Biochemist: The target is a galectin from Oryzias: MAPSMAIQNMSFRLGQSMAIVGTIKPDAANFSVNIGNNDQNIALHLNPRFDAFGERDTIVCNSQQQGMWQQEVRPGGFCFFRGENFKIIIKLTSTGFVVTLPNGSKICFPNRFNSDKYSFFRFDGDVRIKSFEIY

The starting antibody Fv is: VH: EVKLDETGGGLVQPGRPMKLSCVASGFDFSKFNMNWVRQSPEKGLEWVAQIYQKNNKYETYYSDSVKGRFTISRDDSKSSVYLQMNNLRAEDMGIYYCTSYENFIFYWGQGTLVTVSA VL: DVVMTQTPLSLPVSLGDQASISCRSSQSLLQPYYGNMLHWYLQKPGQSPKLLIYKASERFSGVPDRFSGSGSGTDFTLKISRVEAEDLGVYFCSQVAYFPITFGGGTKLEIK

Computed backbone of the complex, before any changes:
């Protein structure tokens, strides 16, 4: 099982951006960036899949409410490469999460919890996180 | 105590419409997603449709077997969820339950029977 | 969708027997931080399904301790230690790890 990293003593508020820089493992199957209220309630699960869960080169976004994964959204725009560095920027707006992908393109996911603030962050899967910043 | 009360079932001819209703109580209805699940002897229990709460702009989702024919809707002021069923087929026959998910628990009504017969 | 396979389809018993019902999922129901997202229901004739066991092993309020659930990942078991007449009916497993919720085909517990 790939190591998981969680952060709990920072606030991500409406209007702020989160920058995540990391390295994708050479044999990566998938990884995820998770923003929510706690480990039981994830408002954004951003999950690039190289080859996992019957998906290839696909970004899957979802939320998890009280332990149940909700309806998946596949916004397209997969631009991640095994063994390479990446940077993702996520902005929390009044309508949802705006994710800037490494190639500069953007995808969106609704703020299903409609919260102004999130304070639980978890990074799972086949990545090594180099830096994390909220601004 | 959570209560879900389905009505509107009955006998309907193939190709005809029918509308089901469900009245909820015992929880803050406006904060919960609502579902319809049906049960038939041949296919057992199947999820049919979901409508998200107001904070998710009432997004709707449908099983492939009913997509394009059924419409789920809700009226939070009446604590009610509805299922408009158009172009009913024999395969849609069964008991329809409205359901809600809370604290890892899926709550069920008593169901309303839909019979599709020529 | 997650496919739930339930065995046996029919389980004839004598009162007082132990009963065992199996449920298998097409993918793991074990969720990090949440546990196994599988539930067991009993449906008596003319009634809606009633929750017995949630999260694979937790008895719902008011459920007798002769009901127990076990298993993890993809394989789950419901056991009834001493079957009583009120336990007769159809048992369903259901997964709540992935939308949409899906169900096993049912096991009819009946007197032989």
């Amino acid at each position: 099982m790939a190591p998981s990293m969680a952060i709990q003593n920072m606030s991500f508020r409406l209007g702020q951006s989160m920058a995540i820089v990391g390295t994708i493992k050479p044999d990566a199957a998938n990884f995820s960036v998770n923003i929510g209220n706690n480990d039981q309630n994830i408002a954004l699960h951003l999950n690039p899949r190289f080859d996992a869960f019957g998906e290839r080169d696909t970004i899957v976004c979802n939320s998890q409410q009280q332990g149940m994964w909700q309806q998946e959204v596949r916004p397209g725009g997969f631009c991640f490469f095994r063994g390479e560095n990446f940077k993702i920027i996520i902005k929390l707006t009044s309508t949802g999460f705006v994710v800037t992908l490494p190639n500069g393109s953007k995808i969106c996911f609704p703020n299903r919890f409609n919260s102004d603030k999130y304070s639980f962050f978890r990074f799972d899967g086949d990545v090594r996180i180099k830096s994390f910043e909220i601004y | 105590e959570v209560k879900l009360d389905e009505t509107g079932g009955g006998l309907v001819q193939p190709g005809r419409p029918m509308k089901l209703s469900c009245v909820a109580s015992g929880f803050d209805f406006s904060k919960f997603n609502m579902n319809w699940v049906r049960q038939s002897p041949e296919k057992g229990l199947e999820w049919v449709a979901q409508i998200y709460q107001k904070n998710n702009k009432y997004e709707t989702y449908y099983s492939d077997s009913v997509k394009g024919r059924f419409t789920i809707s809700r009226d939070d002021s009446k604590s009610s969820v509805y299922l408009q069923m158009n172009n009913l087929r024999a395969e849609d026959m069964g008991i329809y339950y409205c359901t809600s998910y809370e604290n890892f628990i899926f709550y069920w009504g008593q169901g309303t029977l839909v019979t599709v017969s020529a | 969708d997650v496919v739930m396979t339930q065995t046996p389809l029919s389980l004839p018993v004598s009162l007082g027997d132990q009963a065992s019902i199996s449920c298998r999922s097409s993918q793991s129901l074990l969720q990090p931080y949440y546990g196994n997202m599988l539930h067991w229901y009993l449906q008596k004739p003319g009634q809606s399904p009633k929750l017995l066991i949630y999260k694979a092993s937790e008895r719902f309020s008011g459920v007798p301790d002769r009901f127990s659930g076990s298993g993890s990942g993809t394989d789950f078991t419901l056991k009834i230690s001493r079957v009583e007449a009120e336990d007769l009916g159809v048992y369903f497993c259901s997964q709540v790890a992935y939308f949409p919720i899906t169900f096993g085909g049912g096991t009819k517990l009946e007197i032989k």

Structural biologist: Every structure and binding effect we discuss is predicted by computation, not measured.

Biochemist: Numbering each chain sequentially, with H: for heavy and L: for light, would H:p.Glu102Arg + L:p.Tyr34Phe be a step backward?

Structural biologist: Yes, predicted binding worsens greatly. H:Glu102 only grazes the target's Gln66; target residues take no prefix. L:Tyr34, in CDR-L1, hydrogen-bonds to Gln64 and the backbones of Asp39 and Gln40. Phenylalanine lacks its hydroxyl, but the variant has no reliable pose, and this round cannot separate the edits.

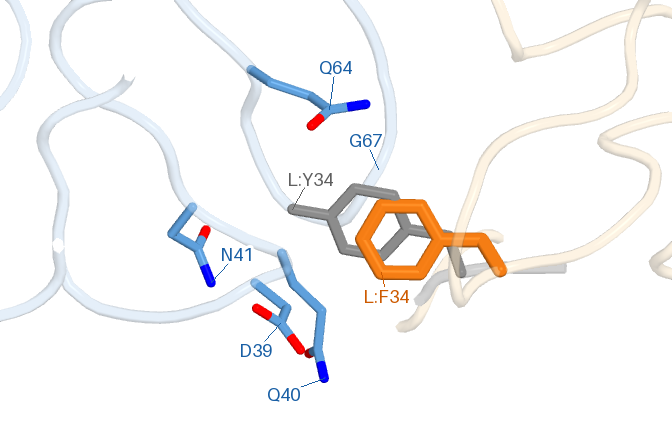
L:p.Tyr34Phe, old side chain gray and new orange, with target residues including Asp39, Gln40 and Gln64 in blue. Only one of the repeated predictions is pictured each time, with dashes for its possible hydrogen bonds; the text goes by what most predictions agree on, which may be fewer bonds.

Biochemist: Does the H:p.Tyr52Leu variant bind more tightly than the running best?

Structural biologist: No, modelled binding is far weaker. H:Tyr52, in CDR-H2, hydrogen-bonds to Gln70 and rests against Arg112. Leucine offers neither a hydroxyl nor a flat ring, a plausible cause, though its placement is uncertain.

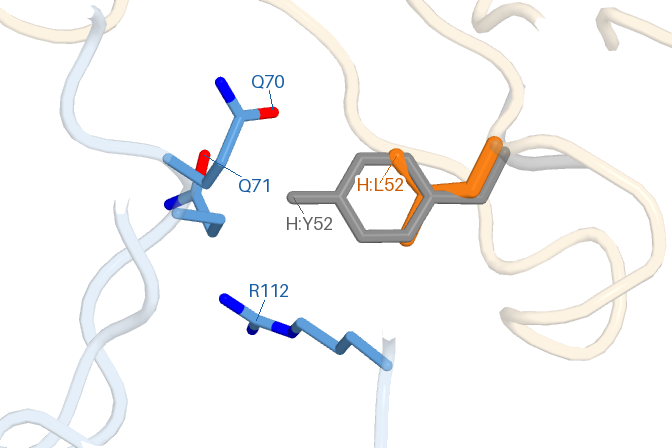
H:p.Tyr52Leu laid onto the earlier pose, with target Gln70, Gln71 and Arg112.

Biochemist: Does H:p.Tyr52Arg + H:p.Glu102Phe compromise recognition of the target?

Structural biologist: Yes, predicted recognition suffers badly. Arginine could be repelled by Arg112, where the tyrosine packed, while phenylalanine replaces a CDR-H3 charge near Gln66. Without a dependable pose, either could be responsible.

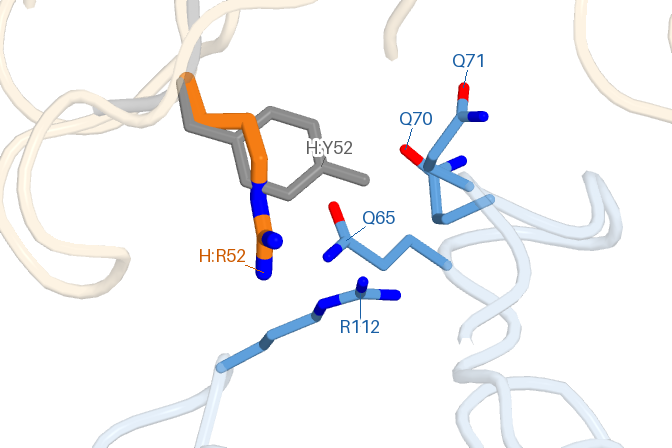
H:p.Tyr52Arg laid onto the earlier pose, with target Gln65, Gln70 and Arg112.

Biochemist: Would L:p.Tyr34Phe alone set the binder back?

Structural biologist: Yes, computed binding worsens. No convincing pose emerges, but losing the hydroxyl probably costs the bonds to Asp39, Gln40 and Gln64. The drop is smaller than in the first round, suggesting H:Arg102 added harm there.

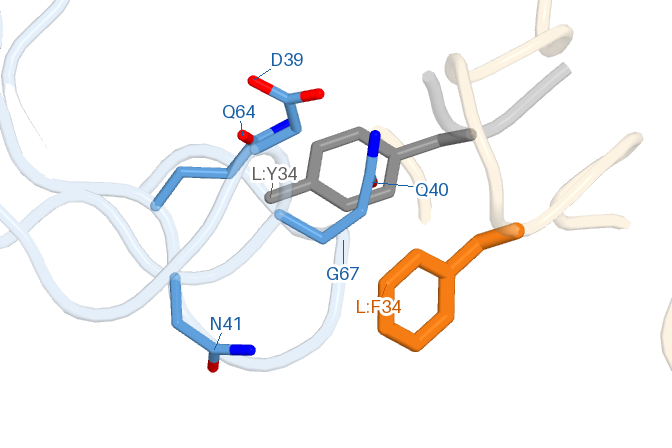
L:p.Tyr34Phe with target Asp39, Gln40 and Gln64.

Biochemist: Does H:p.Tyr101Trp + L:p.Tyr34Arg give tighter binding?

Structural biologist: No, binding is expected to be much weaker. H:Tyr101, in CDR-H3, bonds to the Gln66 backbone and lies against Gln66 and Met68. Tryptophan may be too bulky there, and arginine gives up the L:Tyr34 ring nestled between target loops. Neither new side chain can be placed confidently.

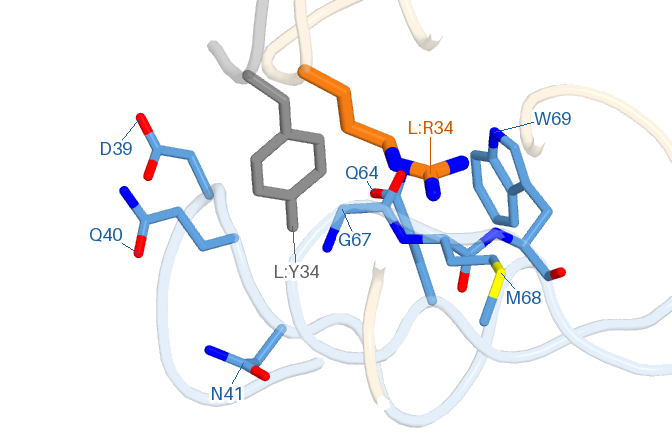
L:p.Tyr34Arg laid onto the earlier pose, with target Asp39, Gln40, Gln64 and Gly67.

Biochemist: Is recognition impaired by L:p.Tyr33His + L:p.Val96Tyr?

Structural biologist: Yes, severely, in the prediction. L:Tyr33 leans on Asp39 and Arg122, while L:Val96, in CDR-L3, just brushes Gly67 and Met68. Histidine may cover less surface and tyrosine may crowd that loop, but there is no trustworthy pose to check.

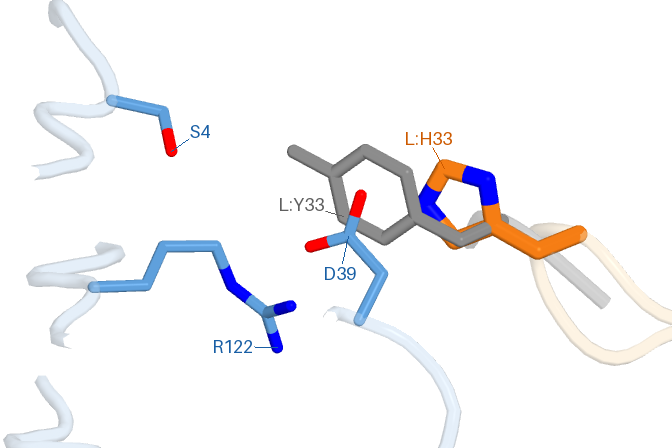
L:p.Tyr33His with target Ser4, Asp39 and Arg122.

Biochemist: Would H:p.Glu59Ser + L:p.Tyr34Phe be a step backward?

Structural biologist: No, a large predicted step forward, and this pair replaces the starting design as the running best. H:Glu59, in CDR-H2, hardly reached Pro110 and Arg112, whereas serine hydrogen-bonds to Asn114. L:Phe34 loses the tyrosine's hydrogen bonds but still touches Gln40 and Gly67. The pose shifts: H:Tyr52 leaves Arg112 for Gln65 and Phe113, H:Asn56 bonds to the Phe113 backbone, and H:Asn55 leaves Asn114.

Since L:p.Tyr34Phe alone was unfavorable, the serine appears to drive the gain, perhaps because a short, neutral side chain lets the loop settle against the target. Whether phenylalanine helps in this new pose is unknown.

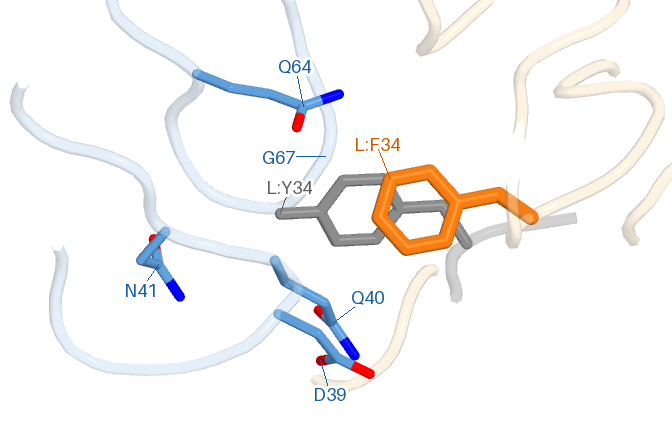
L:p.Tyr34Phe with target Asp39, Gln40, Gln64 and Gly67.

Biochemist: Does the L:p.Phe99Leu variant bind more tightly than that running best?

Structural biologist: No, predicted binding is far weaker. Leucine keeps this CDR-L3 position's backbone bond with Trp69 and its contact with Gln70, and even adds Met68. Heavy-chain hydrogen bonds appear too, so the contacts don't explain the loss.

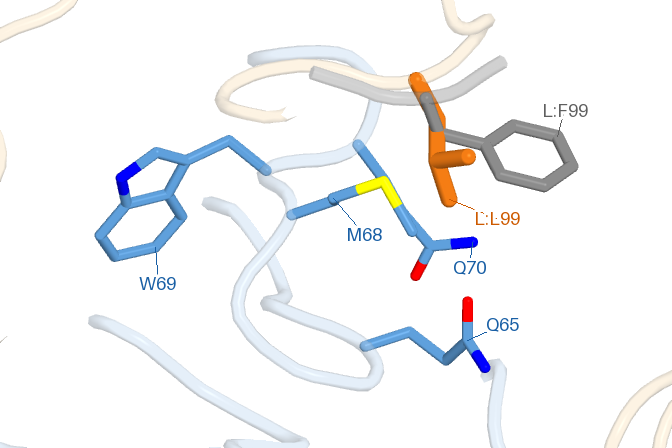
L:p.Phe99Leu with target Met68, Trp69 and Gln70.

Biochemist: Does H:p.Phe32His compromise recognition?

Structural biologist: No, modelled recognition improves, and the edit joins the running best. Neither residue at this CDR-H1 position makes lasting contact with the target. H:Asn56 gains packing against Phe113, so an indirect effect on loop shape is possible, but the cause is unclear.

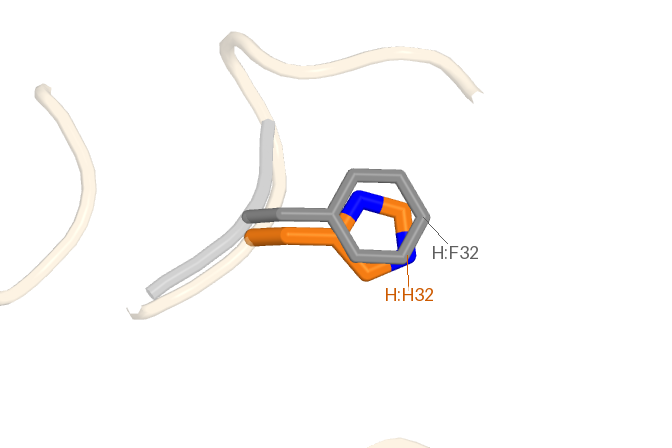
H:p.Phe32His, with no target residue close enough to draw.

Biochemist: Would H:p.Tyr52His + H:p.Phe104Gly lose ground?

Structural biologist: Yes, computed binding falls sharply. Histidine keeps the tyrosine's bond to Gln65 but no longer reaches Phe113. Glycine removes the CDR-H3 ring that rested on Gln40. The salt bridge from H:Lys57 to Asp116 also goes, as do bonds from H:Gln50 to Gln65 and H:Tyr61 to Arg112. Either smaller residue could be loosening the fit.

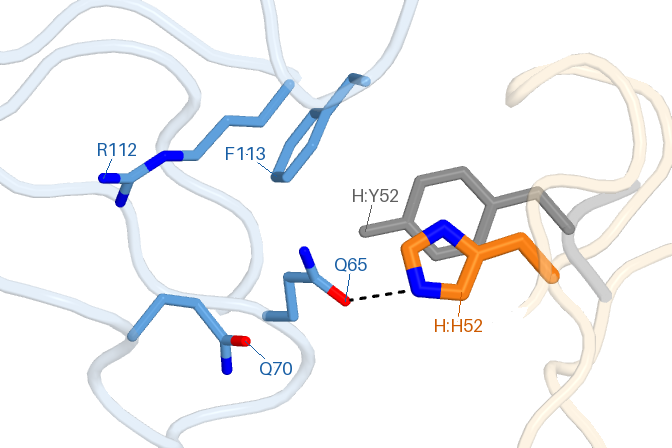
H:p.Tyr52His with target Gln65, Arg112 and Phe113.

Biochemist: Is binding tighter with L:p.Tyr98Ile + L:p.Phe99Leu?

Structural biologist: No, it is predicted to be much weaker. Isoleucine still meets Trp69 and adds Glu72; leucine retains Met68 and the Trp69 backbone bond and adds Gln70. However, H:Gln50 and H:Tyr52 lose their bonds to Gln65, and the Asp116 salt bridge breaks. The rings may help position the whole Fv.

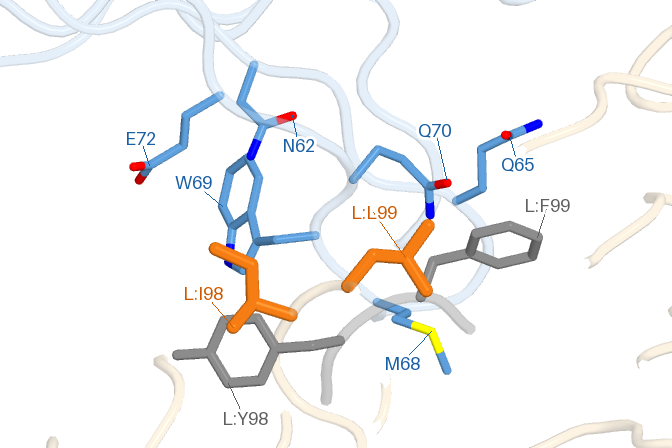
L:p.Tyr98Ile + L:p.Phe99Leu with target Met68, Trp69, Gln70 and Glu72.

Biochemist: Does L:p.Tyr98Leu hurt recognition?

Structural biologist: Yes, modelled recognition is far poorer. Leucine still touches Trp69, but an aromatic ring probably suits that indole better, which would also fit the isoleucine result. Although CDR-H3 gains contacts with Gln66 and Met68, H:Gln50 loses its bond to Gln65 and L:Tyr33 lets go of Asp124.

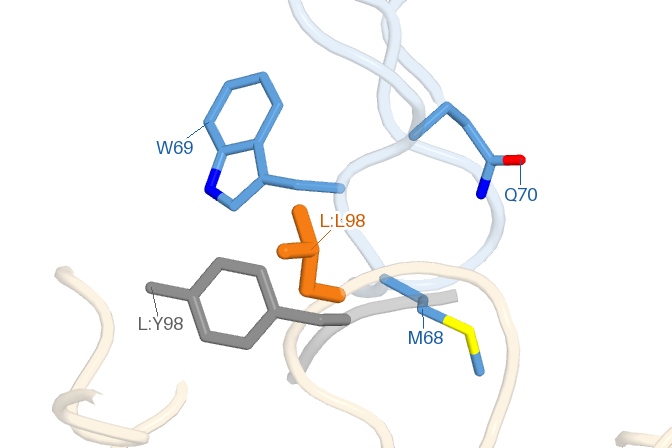
L:p.Tyr98Leu with target Met68, Trp69 and Gln70.

Biochemist: Would H:p.Phe104Tyr be a step backward?

Structural biologist: Yes, a large one for predicted binding. Phenylalanine sits against Gln40, whereas tyrosine only skims Gln40 and Gln66. L:Tyr33 also loses Pro3, Arg122 and its bond to Asp124. Perhaps the site cannot accommodate the added hydroxyl without displacing the ring.

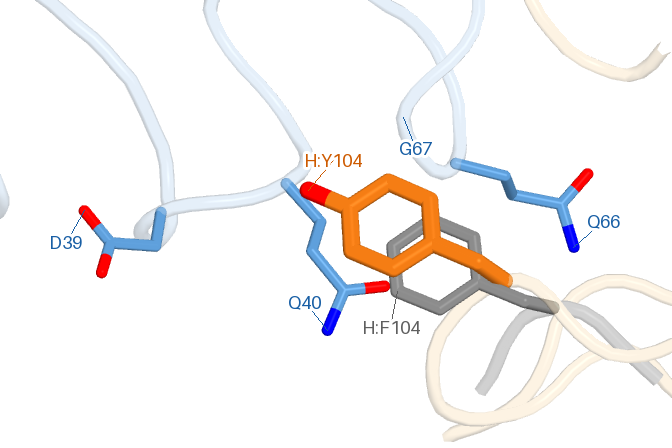
H:p.Phe104Tyr with target Gln40, Gln66 and Gly67.

Biochemist: Does the H:p.Asn56Val + L:p.Val96Leu variant hold the target more tightly?

Structural biologist: No, expected binding is far weaker. H:Val56 stays against Phe113, but its side chain cannot bond to that backbone as asparagine did. L:Leu96 touches Met68 like its predecessor. H:Tyr52 also slips off Phe113, and the Asp116 salt bridge disappears. The blame cannot be divided between the edits.

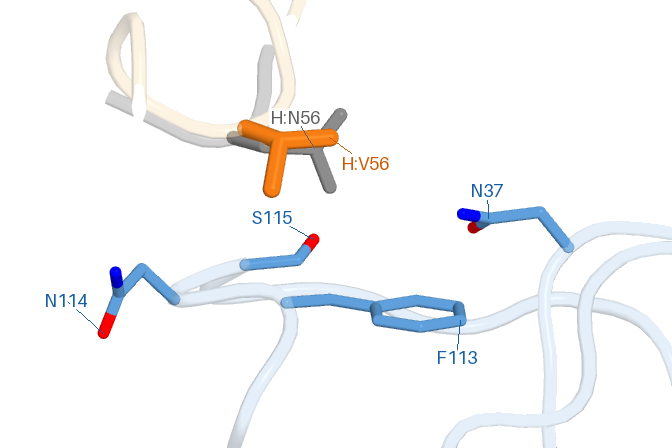
H:p.Asn56Val with target Phe113, Asn114 and Ser115.

Biochemist: Does H:p.Asn56Asp compromise recognition?

Structural biologist: Yes, predicted recognition drops steeply. Aspartate keeps the Phe113 packing but loses the backbone bond, and H:Ser59 loses its bond to Asn114. Asparagine's amide can donate a hydrogen bond, which neither aspartate nor valine can, so a donor seems important here.

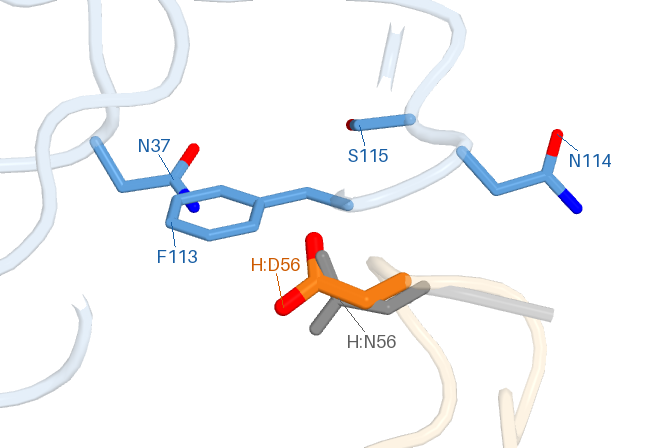
H:p.Asn56Asp with target Phe113, Asn114 and Ser115.

Biochemist: Which design comes out best overall?

Structural biologist: The one carrying H:p.Phe32His + H:p.Glu59Ser + L:p.Tyr34Phe. It has a confidently modelled interface and is predicted to bind far better than the start: VH: EVKLDETGGGLVQPGRPMKLSCVASGFDFSKHNMNWVRQSPEKGLEWVAQIYQKNNKYSTYYSDSVKGRFTISRDDSKSSVYLQMNNLRAEDMGIYYCTSYENFIFYWGQGTLVTVSA VL: DVVMTQTPLSLPVSLGDQASISCRSSQSLLQPYFGNMLHWYLQKPGQSPKLLIYKASERFSGVPDRFSGSGSGTDFTLKISRVEAEDLGVYFCSQVAYFPITFGGGTKLEIK

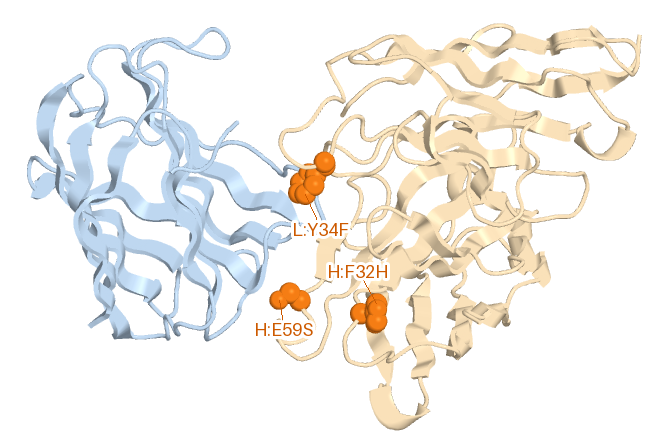
The whole final complex, target pale blue and binder pale orange, with side chains that differ from the start as orange spheres.

Biochemist: What does this target want from a binder?

Structural biologist: The predictions favor a grip on the stretch from Gln65 to Trp69, supported on both sides. Centrally, H:Gln50 and H:Tyr52 bond to Gln65, and H:Asn33 and H:Tyr101 to Gln66. CDR-L3 pairs its backbone with Trp69 and does best with aromatic L:Tyr98 and L:Phe99.

Along the loop from Arg112 to Asp116, they favor small, polar H:Ser59, the amide of H:Asn56, the ring of H:Tyr52 and a positive H:Lys57. On the other side, H:Phe104 and L:Phe34 cover Gln40, while L:Tyr33 reaches Asp124. Away from direct contact, H:His32 is preferred to phenylalanine.

They disfavor swapping interface rings for aliphatic side chains, adding a hydroxyl to H:Phe104, making H:Asn56 acidic, or removing the L:Tyr34 hydroxyl without the accompanying serine. Even an edit that preserves its own contacts can cost hydrogen bonds across the interface.